Reshaping a nanobody against a winged helix-turn-helix protein

A lone tyrosine marks this binding site, set among small residues, leucines and acidic side chains on a mostly helical surface. It belongs to a winged helix-turn-helix domain-containing protein from Oxalobacteraceae, and the binder was a 126-residue nanobody. All structures and binding outcomes here were computed, and none came from an assay.

Target sequence: MPTLRQDATYISFPEILSSVLENSALPALGPFEQRILRTVARAGYDKSRLSVRDLMAMRELGAAATIHSRLKSMQKKGWISLADTEDARRKQVVLTEPALRILDEVGTRIEQTSKNKCL

Starting nanobody: QVQLQESGGGLVMTGGSLRLSCAVSGRNTSGLTMAWFRQAPGKEREFVSGMKWYSDRTYSADSVKDRFTISRDKTKNTVYLQMNSLKPEDTAVYYCAASERFHFGPRFKEEDYDYWGQGTQVTVSS

The two are predicted to dock like this:
């Protein structure tokens, strides 16, 4: 299965993200929020829908209350929004358009870094 | 879930221009990656131009990058391909395609697209 993380340049994601954010309207994310961001982005690559409940159940991310707190912070920062689903008790976590643009710029820089090393 | 309908194809003289349109319908278009592909007779389908719905950045194949421009109108939910300085080798069926996958960066691989229009013929005569 193809993933966004098979490229050796993934080890520079935090550095590239930080550089992209210097020219962006969105506030920076801490390391834990960045892990949540990548989890949501991976789900979008796999065409999977993630609810707040789904993320809070991911033991590898951390404690449920901490994840919930970080999702609220990311929402306030403009990185995500919460969309209603058919089940009113389940909210889907959706990347905002500004977040998508930032991730697209990160991906572009990762691709450029790969090409620069292919000699 | 996503439906695409192309229009604007036809017959044009070498050096002429055409604008193709792709009406996009369905829910939640904000995460879509849009692209135009083309297939000439006897050849494999090839990437022409693409963009993400959420971004103004565009990408085009080297063979067309100075002549073709992709754009979109969010109000009309439509993607366009403006084709200028047309050449006989641009003769092909042109397809609008969309992907719901988050492909960050300049990646526009045909296999990532699940939604395709029916195609519109462009014929460039001498």
């Amino acid at each position: 299965m193809p993933t966004l993380r098979q490229d050796a340049t993934y080890i520079s994601f935090p550095e590239i993200l930080s550089s992209v954010l210097e020219n962006s309207a969105l506030p920076a994310l801490g390391p834990f929020e960045q892990r949540i961001l990548r989890t949501v982005a991976r789900a979008g690559y796999d065409k999977s829908r993630l609810s707040v409940r789904d993320l809070m159940a991911m033991r590898e991310l951390g404690a449920a209350a901490t994840i919930h707190s970080r999702l609220k912070s990311m929402q306030k920062k403009g990185w995500i929004s919460l969309a209603d689903t058919e089940d009113a008790r389940r909210k889907q976590v959706v990347l905002t358009e500004p977040a998508l643009r930032i991730l697209d710029e990160v991906g572009t820089r990762i691709e450029q870094t790969s090409k620069n090393k292919c000699l | 879930q996503v439906q695409l309908q192309e229009s604007g194809g036809g017959l044009v003289m070498t050096g002429g221009s055409l604008r193709l349109s792709c009406a996009v319908s369905g829910r939640n278009t904000s995460g879509l990656t849009m692209a135009w592909f083309r297939q000439a007779p006897g050849k494999e389908r090839e990437f022409v131009s693409g963009m993400k719905w959420y971004s103004d950045r565009t990408y085009s194949a080297d063979s067309v990058k100075d002549r073709f421009t992709i754009s979109r109108d969010k109000t009309k939910n439509t993607v366009y391909l403006q084709m200028n300085s047309l050449k006989p080798e641009d003769t092909a069926v042109y397809y609008c395609a969309a992907s719901e996958r988050f492909h960050f960066g300049p990646r526009f691989k045909e296999e990532d697209y699940d939604y395709w229009g029916q195609g519109t013929q462009v014929t460039v005569s001498s």

Numbering runs sequentially along each chain rather than following an antibody scheme. In the starting model, the binder's CDR3 stretched from target Tyr45 and Lys47, across Leu100 and Leu103, to Glu111. Its CDR2 lay along the helix bearing target Asp104 and Glu105. Each mutant was built on the running best, initially this design, and compared with it.

1. Our model suggested that Arg57 to Tyr with Gly105 to Arg greatly hindered recognition of the target. Arg57 in CDR2 had formed a salt bridge with target Glu105, and the backbone of Gly105 in CDR3 had hydrogen-bonded to target Asp104. The mutant could not be placed reliably, perhaps through lost charge pairing or crowding where glycine had been.

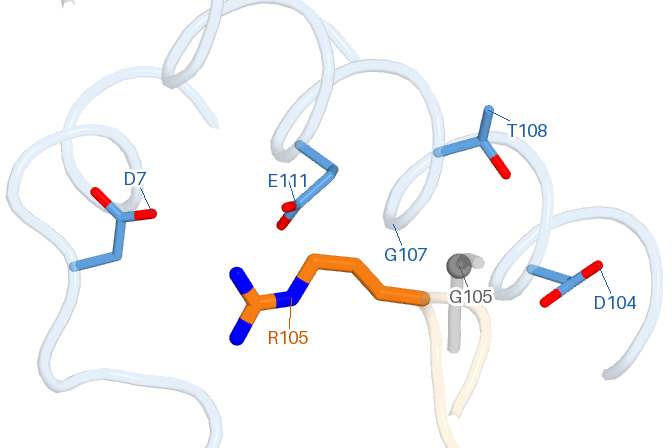
Gly105 to Arg, laid onto the earlier pose near target Asp104, Gly107 and Thr108, with the old side chain gray, the new one orange and target residues blue. The close-ups each come from a single predicted structure, whose polar contacts are dashed; the text follows the consensus of the predictions, so the two can differ.

2. With Arg101 to Ile and Asp114 to Val, both in CDR3, the binder was expected to bind far less tightly. Its Arg101 had rested against target Tyr45 and Lys47 and hydrogen-bonded to the Tyr45 backbone, while Asp114 had paired with Lys47. Hydrocarbon side chains can supply neither polar link, which may explain why no dependable pose emerged.

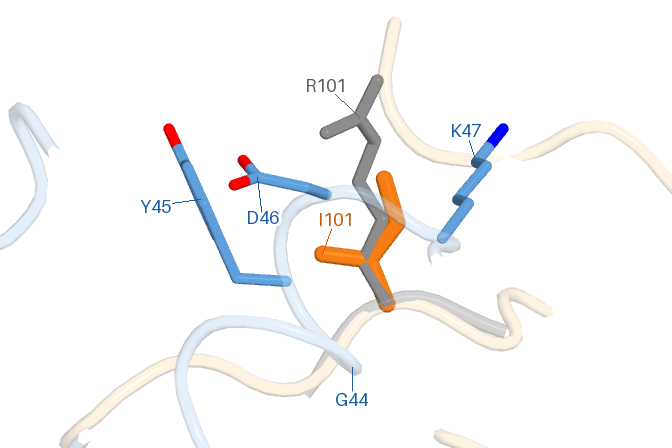
Binder Arg101 to Ile, beside target Tyr45, Asp46 and Lys47.

3. The Pro106 to Leu variant was predicted to be a much weaker binder than the running best. This CDR3 proline had leaned on target Glu111, and without it the complex became uncertain. Leucine is also nonpolar, but lacks the backbone-restraining ring that probably shaped the loop.

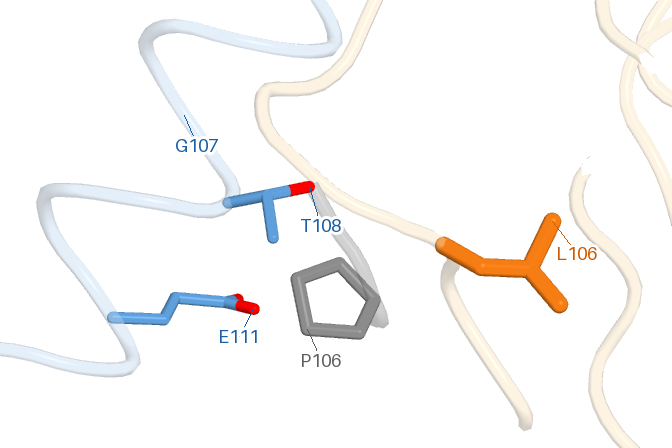
Pro106 to Leu, with target Gly107, Thr108 and Glu111.

4. Gly105 to Met and Asp114 to Asn strongly disfavored binding in the model. No trustworthy pose remained. Asparagine lacks the charge that had paired with target Lys47, and methionine added bulk where the binder's backbone had approached target Asp104. Either could have been responsible.

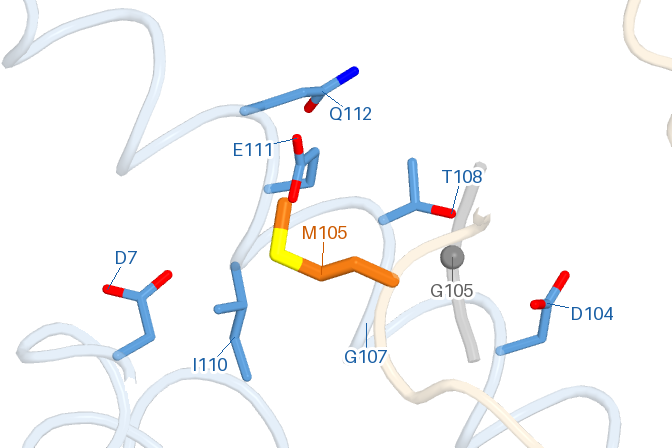
Gly105 to Met, laid onto the earlier pose near target Asp104, Gly107, Thr108 and Glu111.

5. Our model suggested that Phe102 to Met with Gly105 to Tyr severely hindered recognition. Phe102 in CDR3 had nestled among target Ala41, Gly44, Leu95 and Leu100, with a backbone hydrogen bond to Gly44. Methionine kept the hydrophobic character, so suspicion fell on the bulky tyrosine, but the mutant's position was too uncertain to tell.

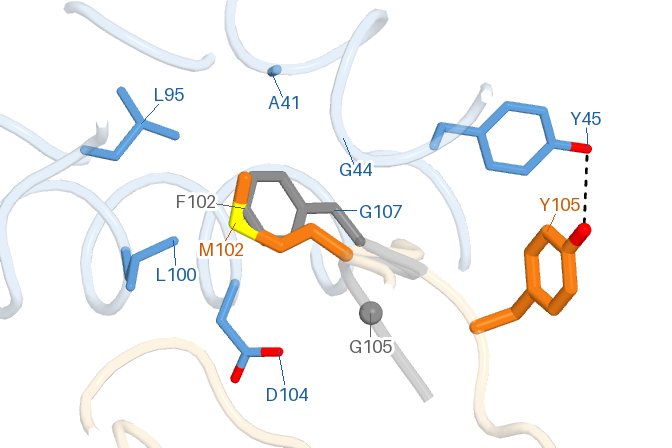
Phe102 to Met and Gly105 to Tyr, with target Ala41, Gly44, Leu95, Leu100 and Asp104.

6. With Tyr59 to Ser and Tyr113 to Phe, the binder was expected to bind more tightly. Position 59 in CDR2 gave up its hydrogen bond to target Thr108, and position 113 in CDR3 made no lasting contact before or after. Binder Arg107, however, gained a salt bridge with target Glu111, suggesting an indirect benefit from loop adjustment. Both swaps were carried forward.

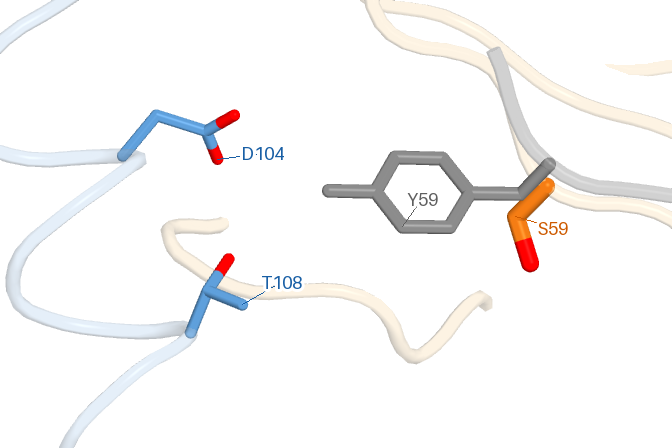
Tyr59 to Ser, near target Asp104 and Thr108.

7. The variant with Phe102 to Glu and His103 to Phe was a stronger predicted binder than the running best. Glu102 kept the backbone bond to target Gly44 and touched Leu100, but no longer reached Ala41 or Leu95. Phe103 lay against target Tyr45 as histidine had, perhaps offering a better nonpolar face. Binder Asp112 gained a hydrogen bond to that tyrosine, while framework Lys74 lost its salt bridge with target Glu97. Both swaps were kept, their separate effects unknown.

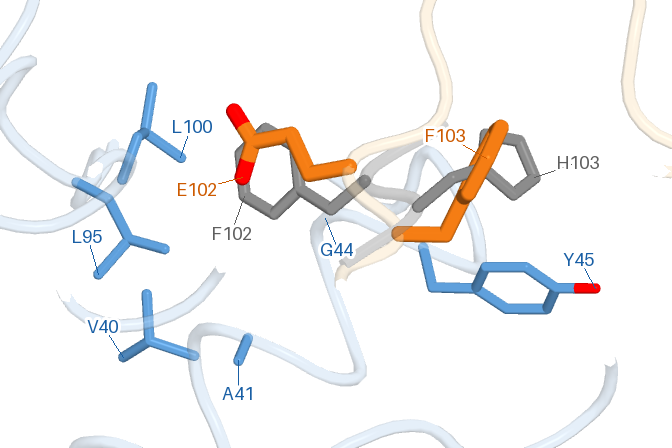
Phe102 to Glu and His103 to Phe, with target Ala41, Gly44, Tyr45, Leu95 and Leu100.

8. Arg101 to Glu and Glu111 to Asp, both in the binder's CDR3, heavily disfavored modelled binding. Position 111 had no regular target partner, pointing to the charge reversal as the likelier reason no credible pose was found. Glutamate might have suited nearby target Lys47, but it cannot donate arginine's hydrogen bond to the Tyr45 backbone.

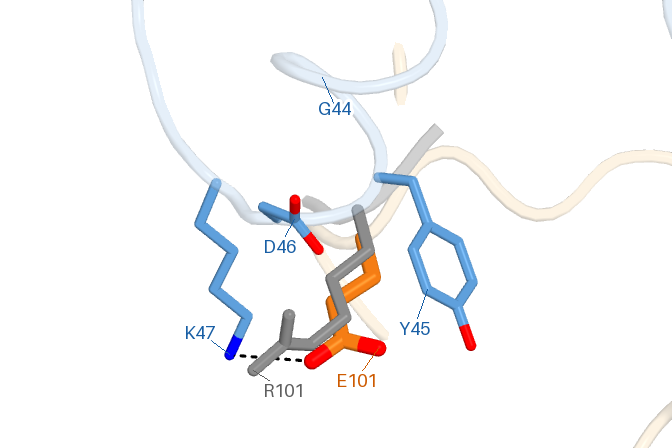
Binder Arg101 to Glu, beside target Tyr45, Asp46 and Lys47.

9. Our model suggested that Pro106 to Gly greatly hindered recognition. The proline's contact with target Thr108 gave way to a backbone hydrogen bond with target Glu111. Binder Arg107 formed another to the same glutamate and Phe104 reached target Ala41, while Asp112 stopped pressing on Tyr45. The new bonds probably could not repay the cost of a floppier loop.

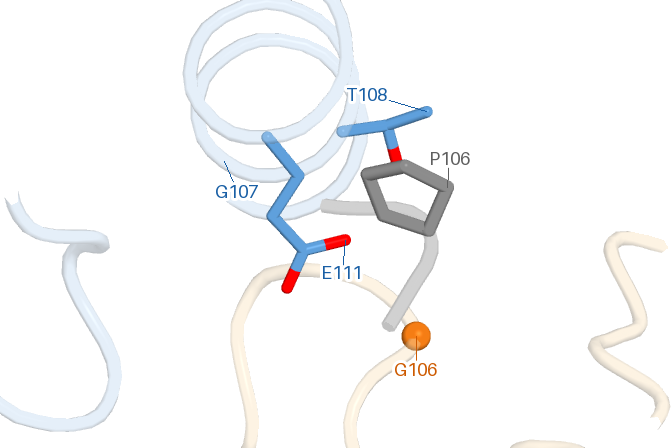
Pro106 to Gly, with target Gly107, Thr108 and Glu111.

10. With Gly105 to Thr and Arg107 to Asp, the binder was expected to bind far less tightly. Thr105 lost the backbone bond to target Asp104 and only grazed Glu111, while Asp107 lacked even arginine's faint contact with target Lys115. The binder shifted, separating its Glu102 from target Leu100 and Pro106 from Thr108. A branched side chain at 105, or a new acid near an acidic helix, could have displaced it.

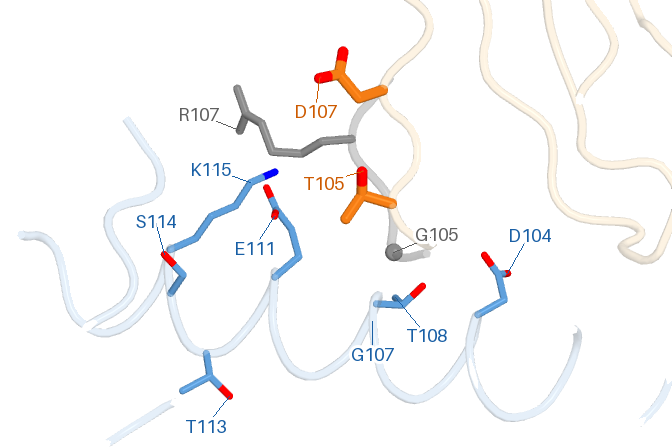
Gly105 to Thr and Arg107 to Asp, with target Asp104, Thr108, Glu111 and Lys115.

11. The variant with Tyr54 to Leu and Glu102 to Asp was predicted to be much weaker than the running best. Tyr54 in CDR2 had spread across target Glu97, Leu100, Arg101 and Asp104, and Glu102 had met Gly44 and Leu100. Both replacements were smaller and may have covered too little surface, though the model offered no reliable arrangement to inspect.

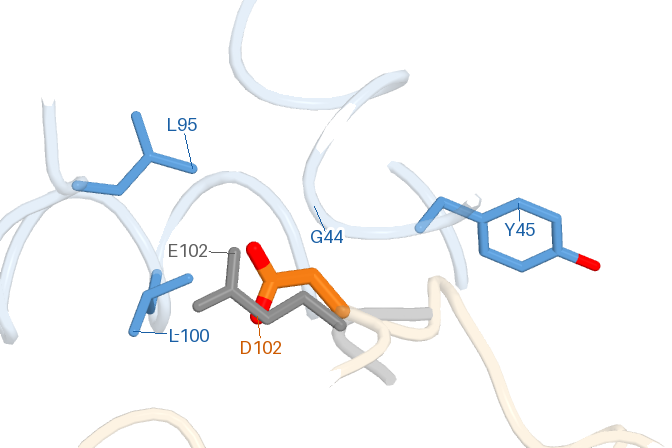
Glu102 to Asp, near target Gly44, Tyr45 and Leu100.

12. Lys109 to Arg within CDR3 favored predicted binding. Neither side chain touched the target consistently, and the changes appeared in CDR2. Trp53 settled against target Glu97 and Leu100, while Tyr54 left Glu97 and gained a hydrogen bond to Asp104. The contacts did not reveal how the swap caused this. It joined the running best.

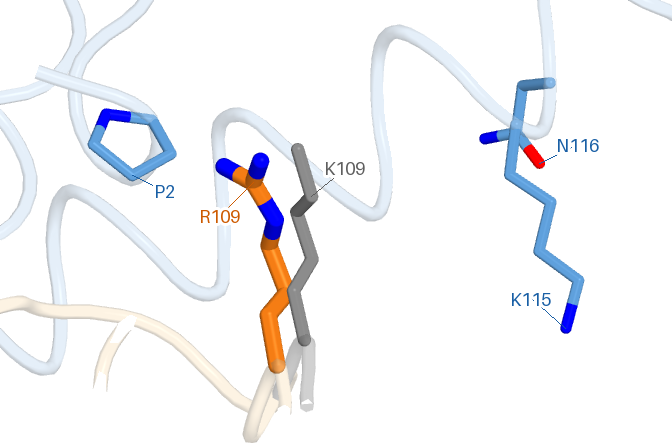
Lys109 to Arg, with target Pro2, Lys115 and Asn116.

13. Our model suggested that Tyr54 to Trp with Phe104 to Tyr hindered recognition. Trp54 stayed on target Leu100 and Arg101 but lost Asp104, and neighboring Trp53 lost its contacts. Phe104 had lain on target Leu100, Leu103 and Asp104; tyrosine retained only Leu103 of these, reaching toward Leu95 and hydrogen-bonding to the Ala41 backbone. That bond apparently did not offset the losses along the helix.

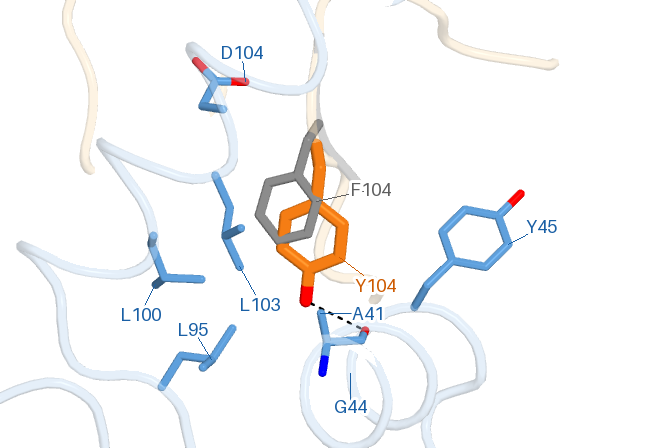
Phe104 to Tyr, among target Ala41, Leu95, Leu100, Leu103 and Asp104.

14. With Thr29 to Ile and Phe104 to Ile, the binder was expected to bind less tightly. Position 29 in CDR1 had no stable contact either way. Ile104 still met target Leu100 and Leu103 but not Asp104. Binder Tyr54 also lost its hydrogen bond to Asp104, and Phe103 slipped off target Tyr45, suggesting that the flat ring at 104 had helped seat the interface.

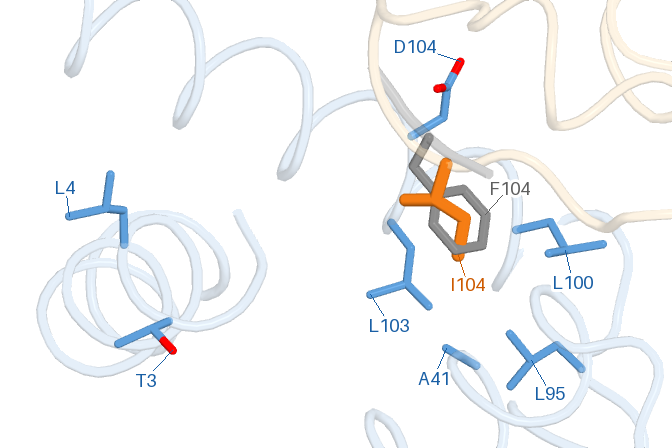
Phe104 to Ile, near target Leu100, Leu103 and Asp104.

15. The Pro106 to Gly variant, now built on the design carrying Arg109, was a far weaker predicted binder than the running best. Glycine traded contact with target Thr108 and Glu111 for a backbone bond to Glu111. Binder Trp53 came away from the target, and Tyr54 stopped resting on target Arg101, so loosening CDR3 seemed to unsettle CDR2 too.

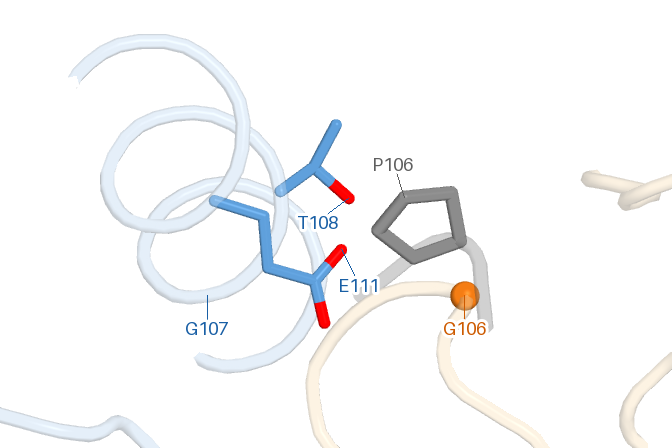
Pro106 to Gly, beside target Gly107, Thr108 and Glu111.

16. Phe104 to Gly and Asp112 to Ile within CDR3 strongly disfavored binding in the model. Glycine removed the ring that had covered target Leu100 and Leu103, and isoleucine could not reproduce the hydrogen bond to target Tyr45. Either loss might explain why the binder found no convincing position.

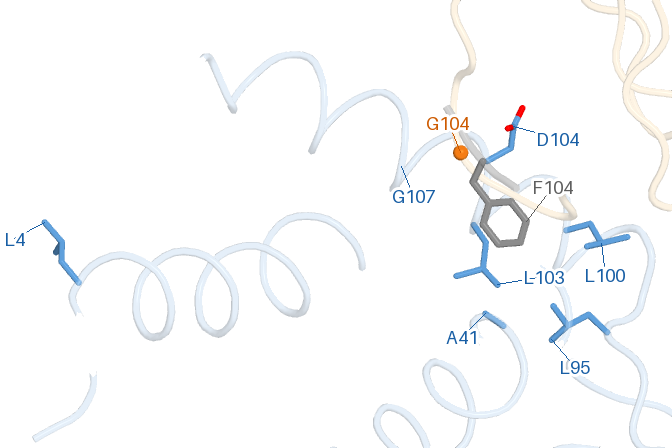
Phe104 to Gly, with target Leu100, Leu103 and Asp104.

17. Our model suggested that Glu102 to Met with Gly105 to Asp severely hindered recognition. The original residues had made backbone bonds to target Gly44 and Asp104, respectively, and the mutant's pose was unresolved. Position 102 had already accommodated both phenylalanine and glutamate, so the likelier culprit was a side chain at 105, here bringing negative charge toward target Asp104.

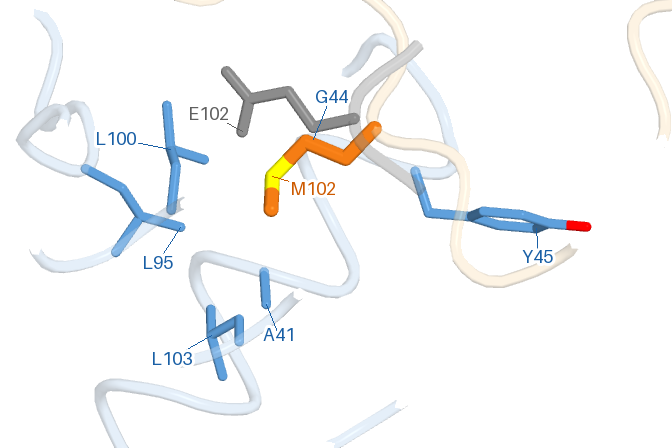
Glu102 to Met, near target Gly44, Leu95 and Leu100.

18. With Glu102 to Asp and Asp112 to Ser, the binder was expected to bind far less tightly. Asp102 preserved the contacts with target Gly44 and Leu100. Ser112 still hydrogen-bonded to target Tyr45 but no longer lay against it, and binder Tyr54 lost its hydrogen bond to target Asp104. These modest changes did not fully explain so large a drop.

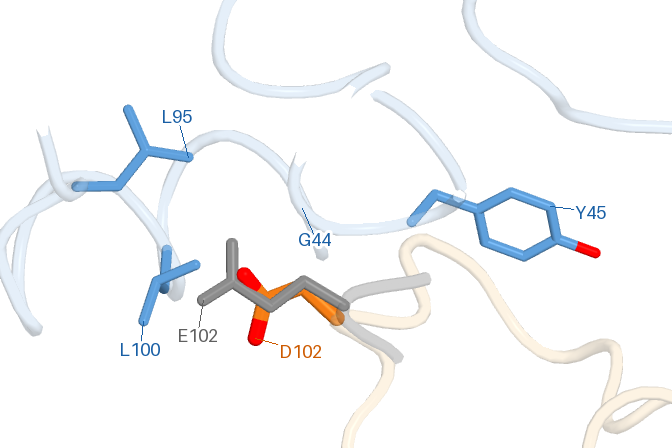
Glu102 to Asp, with target Gly44, Tyr45 and Leu100.

The best design overall was mutant 12, which carried Tyr59 to Ser, Phe102 to Glu, His103 to Phe, Lys109 to Arg and Tyr113 to Phe. It was predicted to bind far better than the start, with a confidently modelled interface.

Final nanobody: QVQLQESGGGLVMTGGSLRLSCAVSGRNTSGLTMAWFRQAPGKEREFVSGMKWYSDRTSSADSVKDRFTISRDKTKNTVYLQMNSLKPEDTAVYYCAASEREFFGPRFREEDFDYWGQGTQVTVSS

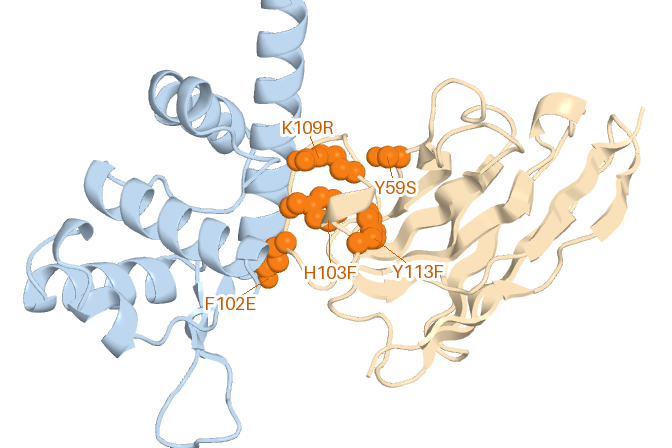
The whole final complex, with the target pale blue, the binder pale orange and side chains that differ from the start as orange spheres.

For this target, the predictions favored a CDR3 that surrounded Tyr45, using the binder's Arg101 to bond its backbone, Phe103 to lie against it and Asp112 to hydrogen-bond with it. Glutamate at binder position 102 kept a backbone link to target Gly44. The target's Leu100 and Leu103 region suited aromatic cover from Phe104, aided by Trp53 and Tyr54 at Leu100. Around the edges, binder Lys52, Arg57, Arg107 and Asp114 paired with target Asp104, Glu105, Glu111 and Lys47, respectively. Away from direct contact, arginine was preferred to lysine at binder position 109.

The clearest change to avoid was replacing binder Pro106, which lowered predicted binding sharply on its own. The predictions also favored leaving Gly105 without a side chain and retaining Tyr54, Arg101, Phe104, Asp112 and Asp114, although these were only ever changed alongside other swaps. New hydrogen bonds appeared to be a poor trade when they cost loop rigidity or close packing against the helix.